# A nanobody against an Enterococcus DUF1659 protein

A phenylalanine on a strand was the lone aromatic residue at this site on the target, a DUF1659 domain-containing protein from Enterococcus. The site also included loops and a helical stretch mixing hydrophobic and charged side chains.

Target: MIQKLSTKLQVQLSVPGVEKLKKITFSNVVDNPEEAEIIKLGEIMTELDQDDTLLDGVIITSQSRVTKN

Starting nanobody: EVQLVESGGGVVQPGGSLRLSCAASGFAFELYLMYWYRQAAGIERELIAAIFQDGIARYVDSVKGRFTISRDNSENTMYLQMNSLRAEDTGLYYCARGFFFGGSGRRRLDFPESWGQGTLVTVSS

All structures and binding changes here came from computation, not experiment. Numbering is sequential along each chain, and residues belong to the binder unless assigned to the target.

Initially, F52 and F101 rested against that phenylalanine, target F26. Y35, L47, F52, R58, V60, F99 and F111 covered the target's helical surface from E37 to L48. Each variant was built on the best design so far, the incumbent, and compared with it.

## CDR3 beside the target loop

The first variant combined F100→Y, R107→L and R108→H. F100 had no stable contact, and both arginines only grazed target V30. It came out ahead in the prediction and became the incumbent. L107 lay against target F26 and V29 and formed main-chain hydrogen bonds with target N28 and V30. H108 met target V30, while Y100 had no lasting partner. Hydrophobic burial with backbone pairing probably helped, though no replacement was isolated.

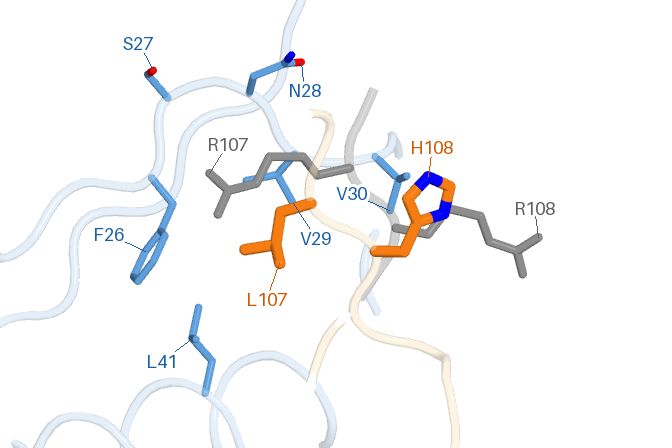
R107→L and R108→H near target F26 and N28 to V30, with old side chains gray, new ones orange and target residues blue. Throughout, dashed lines are the polar contacts of just the one model drawn; the text counts only contacts that most of the models share.

Next came Y35→V, L109→F and E113→D. Y35 had touched target I44, L109 had nestled among target V29, E37, I38 and L41, and E113 had formed a salt bridge with target K40. The prediction put this variant behind. F109 reached target L9, V30 and P33 but left I38. V35 and D113 lost their contacts, perhaps because they were too short.

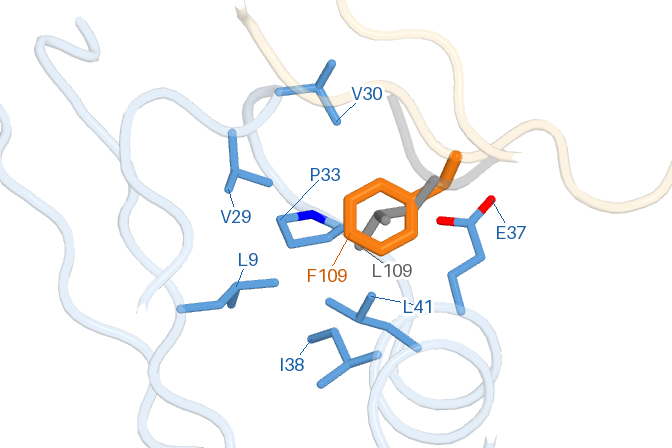
L109→F among target L9, V29, P33, E37, I38 and L41.

## The CDRs along the strand and helix

L33→W and F111→Y altered residues with no stable contact in the incumbent. The pair came out ahead in the prediction and was carried forward. W33 spanned target F26 and L41, and Y111 leaned on target K40, although the E113 salt bridge and L109's contact with target L41 disappeared. The broad indole plausibly filled hydrophobic space that leucine could not reach, but the tyrosine may have shared the credit.

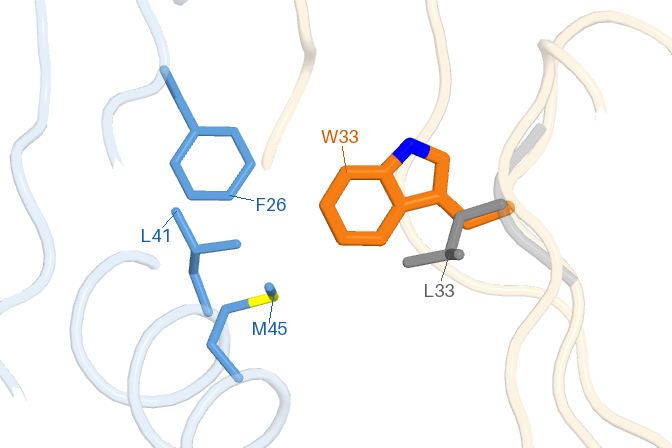
L33→W beside target F26, L41 and M45.

F52→R, F99→L and H108→L followed. F52 had brushed target M45, F99 had covered target K40 and L41, and H108 had touched target V30. In the prediction, the variant fell far behind. L108 still met target V30, but R52 had no stable partner and L99 retained only target L41. W33 lost target L41, and R106 lost its salt bridge to target D31. Removing the rings may have loosened neighbouring contacts.

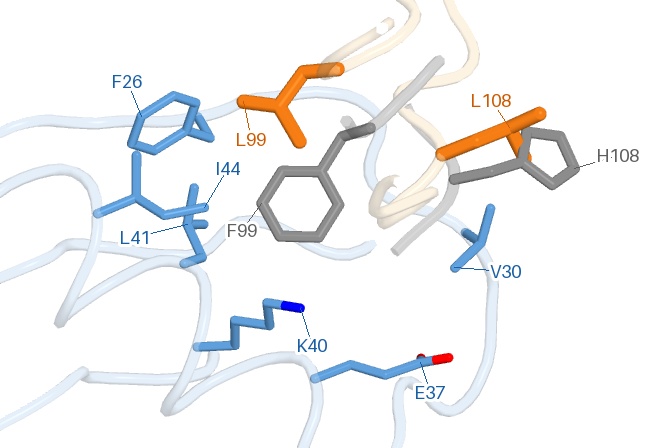
F99→L and H108→L with target V30, K40 and L41.

## CDR3 between loop and helix

Another variant carried F99→E, L109→K and D110→Q. F99 had lain on target K40 and L41, and L109 on target V29, E37 and I38, while D110 had skimmed target E37. It came out far behind in the prediction. No reliable binding arrangement emerged, so new contacts could not be read. Placing charges against hydrophobic surface was a likely cost.

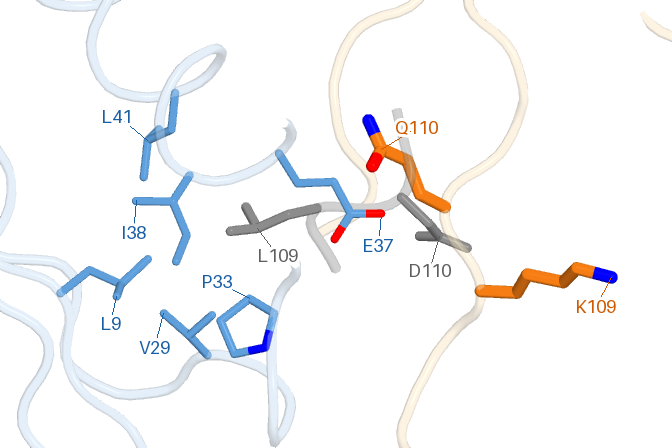
L109→K and D110→Q laid onto the earlier design's pose, near target V29, E37 and I38.

R106→H and L107→Q changed adjacent residues. R106 had touched target N28 and V30 and paired with target D31, while L107 had met target F26 and hydrogen-bonded to the loop backbone. The prediction placed the result far behind. Both new residues made only glancing contacts, and L109 lost target V29. Losing the salt bridge and backbone pairing together probably released this part of CDR3.

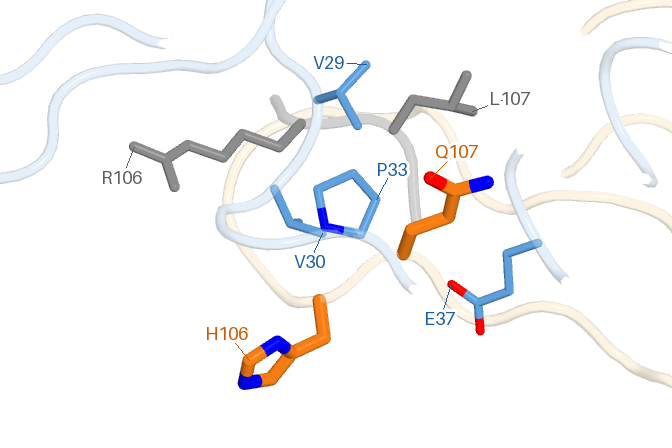
R106→H and L107→Q near target V29, V30 and E37, with the old binder laid onto the new pose.

Of the residues changed by Q53→D, Y100→F and H108→R, only H108 had a steady partner, target V30. This combination ended far behind in the prediction. R108 kept that contact, and the other two still had none. R58 now sat near target K22 and D110 near target E37, suggesting like-charge repulsion, but the contacts did not explain so large a loss.

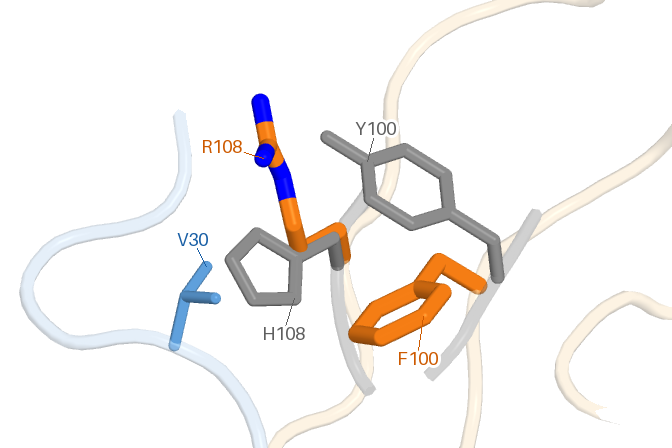
H108→R and Y100→F, shown with target V30.

## CDR1 and CDR3 around target F26

W33→V, R106→L and L107→H were tried together. W33 had spanned target F26 and L41, R106 had paired with target D31, and L107 had held target F26 and the loop backbone. The variant came out far behind in the prediction. The binder shifted, leaving V33 without stable contact and L106 and H107 with only faint ones. F52 and F101 reached target F26, apparently without making up for the lost hold on the loop.

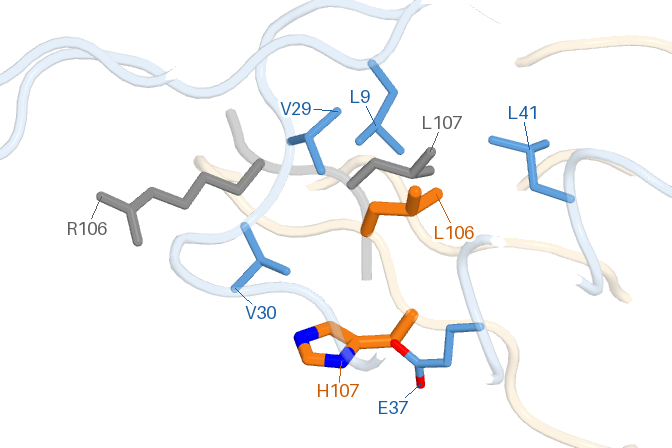
R106→L and L107→H near target V29, V30 and E37, with the old binder laid onto the new pose.

The next set was W33→V, L107→R and H108→R, at positions that had covered target F26, L41 and the loop around V30. The prediction left it far behind the incumbent. The complex could not be modelled with confidence. Stripping hydrophobic cover from target F26 was one plausible cause.

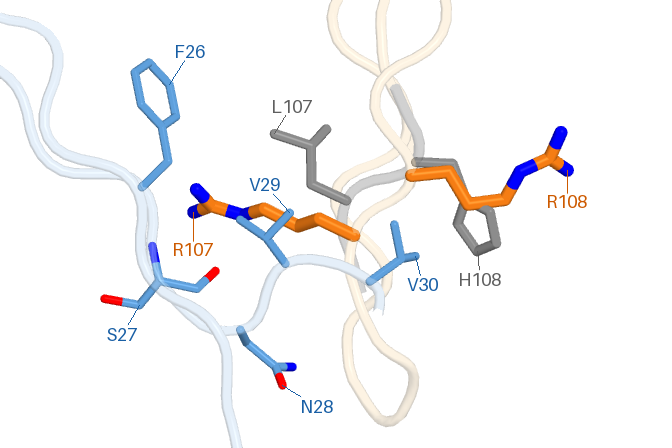
L107→R and H108→R beside target F26 to V30.

W33→L and H108→R restored starting residues where tryptophan had touched target F26 and L41 and histidine had touched target V30. This pair came out far behind in the prediction. L33 lacked stable contact, whereas R108 still met target V30 and E113 regained its salt bridge. The contacts pointed to the missing indole, although H108→R had also accompanied a large loss with W33 intact.

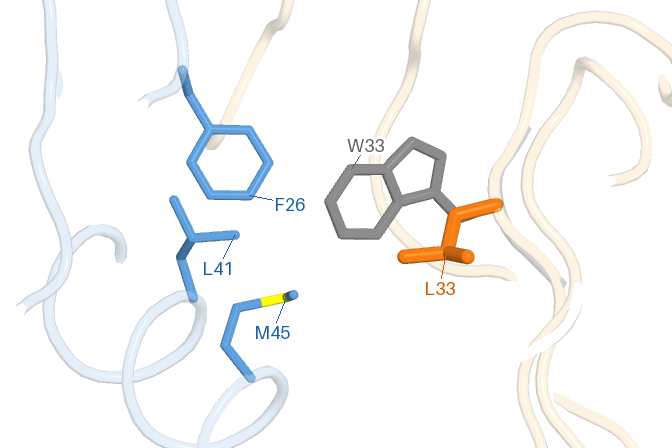
W33→L beside target F26, L41 and M45.

G105→A, L107→R and L109→I came next. The G105 backbone had hydrogen-bonded to target N28, L107 had held target F26 and the loop, and L109 had touched target V29, E37 and I38. In the prediction, this variant landed far behind. R107 preserved the backbone pairing but lost target F26, A105 lost its hydrogen bond, and I109 exchanged target I38 for L9. Backbone pairing alone therefore seemed insufficient.

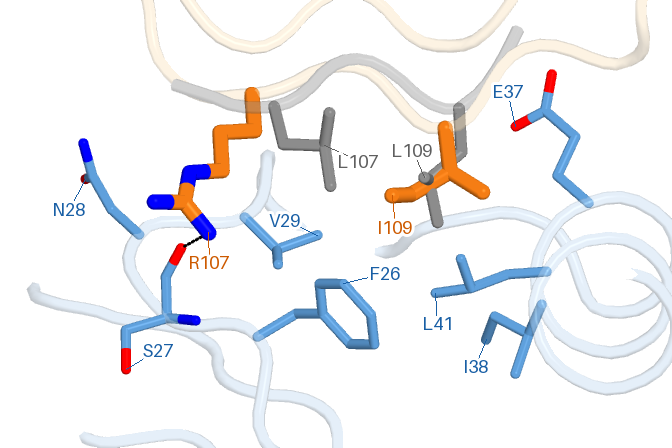
L107→R and L109→I with target F26, N28, V29, E37 and I38.

## The rim and centre of the interface

E30→S, W33→V and Q53→D changed two residues without stable contacts and the tryptophan lying on target F26 and L41. The variant came out behind in the prediction. None of the new residues held the target, and F99 lost target K40. Valine was probably too small to substitute for the indole, and a new hydrogen bond from the S104 backbone to target N28 apparently did not compensate.

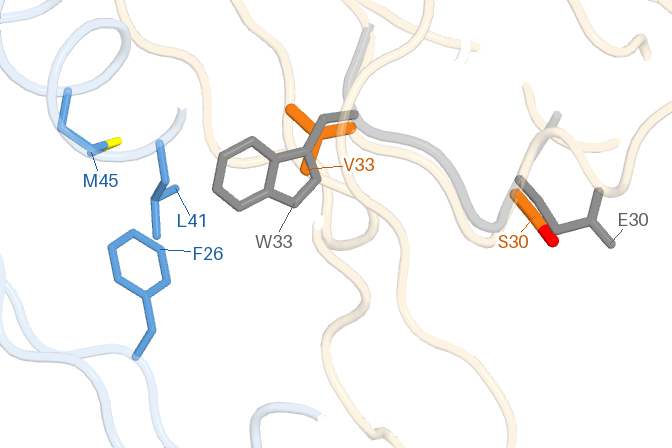
W33→V and E30→S, shown with target F26, L41 and M45.

A28→T, F101→Y and G102→D all involved residues with no lasting contact in the incumbent. The prediction put this variant ahead, and it became the incumbent. The new residues made no stable contacts either, and the only addition was R58 approaching the like-charged target K22. The contacts did not explain the gain.

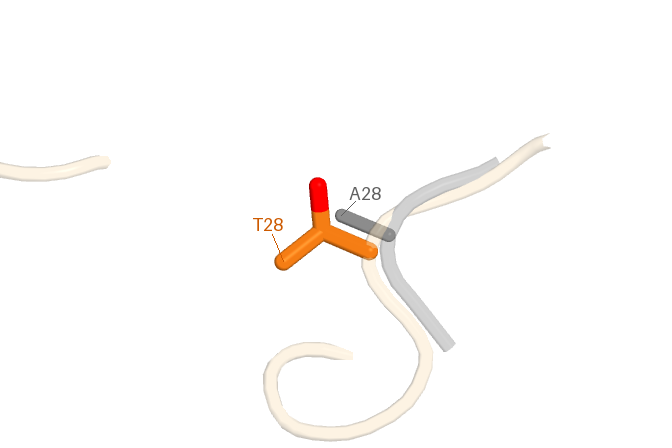
A28→T, with no target residue close enough to be drawn.

W33→F, F52→H and L107→W followed. W33 had touched target F26 and L41, F52 target M45, and L107 target F26, V29 and the loop backbone. Together they came out far behind in the prediction. W107 kept leucine's contacts, but F33 merely brushed target M45 and H52 had no stable partner. G105 also lost its hydrogen bond. Thinner hydrophobic packing at positions 33 and 52 was a likely cause, though the bulk of W107 may have contributed.

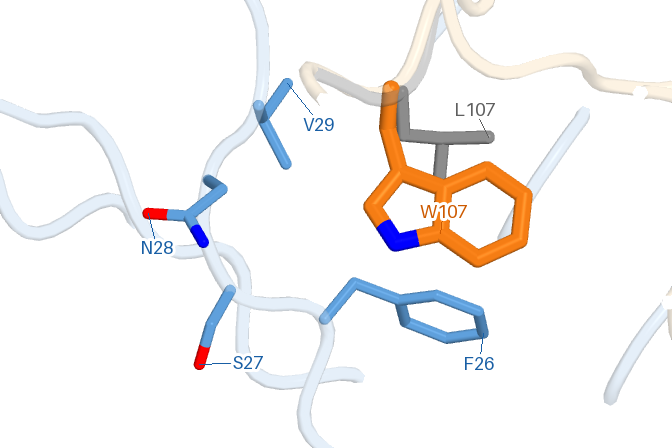
L107→W beside target F26, S27, N28 and V29.

## CDR2 and its neighbours on the helix

W33→V was paired with A50→L, where W33 had covered target F26 and L41 and A50 had touched target L48. The pair fell behind in the prediction. L50 reached only the same partner as alanine, and V33 had none. F52 moved from target M45 to F26, and L109 from target V29 to L41, seemingly covering the vacancy at the expense of their earlier contacts.

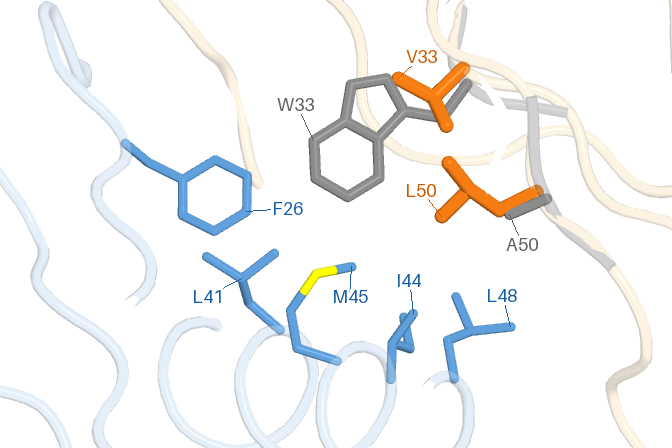
W33→V and A50→L with target F26, L41, M45 and L48.

R58→V, L109→N and D110→K were also combined. R58 had lain along target M45 and L48 near K22, L109 had touched target V29, E37 and I38, and D110 had sat near the like-charged target E37. The prediction set this variant far behind. V58 kept only target L48, N109 touched and hydrogen-bonded only to target E37, and K110 scarcely reached that glutamate. Lost hydrophobic contact probably outweighed any relief from charge repulsion.

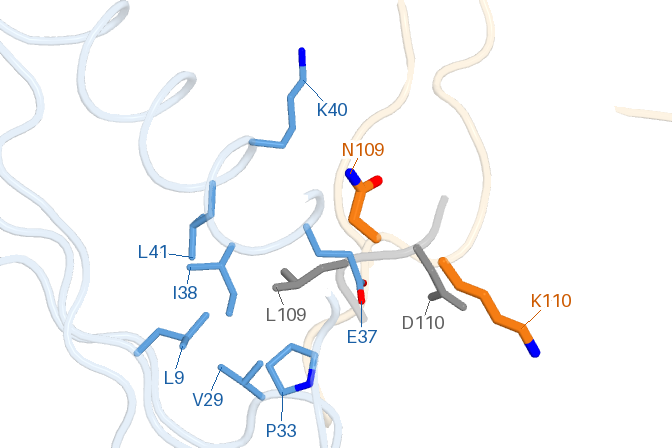
L109→N and D110→K among target V29, E37, I38 and K40.

## The whole interface

The best design carried A28→T, L33→W, F100→Y, F101→Y, G102→D, R107→L, R108→H and F111→Y. It came out far ahead of the start in the prediction, with a confidently modelled interface.

Final nanobody: EVQLVESGGGVVQPGGSLRLSCAASGFTFELYWMYWYRQAAGIERELIAAIFQDGIARYVDSVKGRFTISRDNSENTMYLQMNSLRAEDTGLYYCARGFYYDGSGRLHLDYPESWGQGTLVTVSS

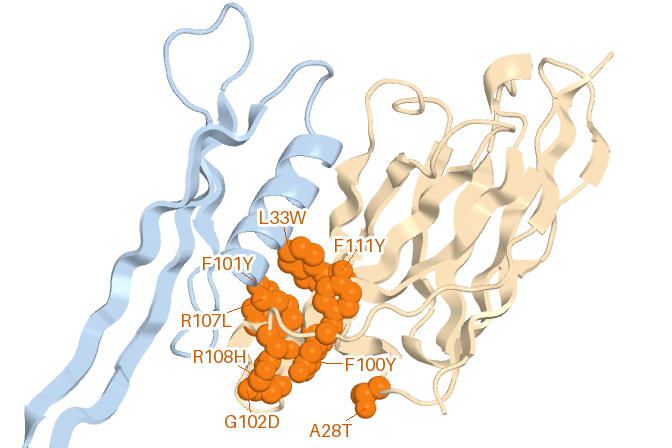
The final complex, with the target pale blue, the binder pale orange and side chains that differ from the start as orange spheres.

The predictions favored hydrophobic cover around target F26 and L41, supplied by tryptophan at 33, phenylalanine at 99 and leucine at 107. Along the target loop, they favored backbone hydrogen bonds from G105 and L107, arginine at 106 opposite target D31, and histidine at 108 against target V30. Leucine at 109 linked target V29 to I38. Aromatic Y35 and F52, aliphatic L47, small A50 and long R58 covered target I44, M45 and L48, while D61 hydrogen-bonded to the backbone of target D51.

Because replacements came in groups, these preferences remained inferences. The predictions disfavored variants that shrank W33 or Y35, put polar or charged residues at 52, 99, 107 or 109, or gave up R106 or H108. Nearby like charges appeared more tolerable than the loss of hydrophobic packing.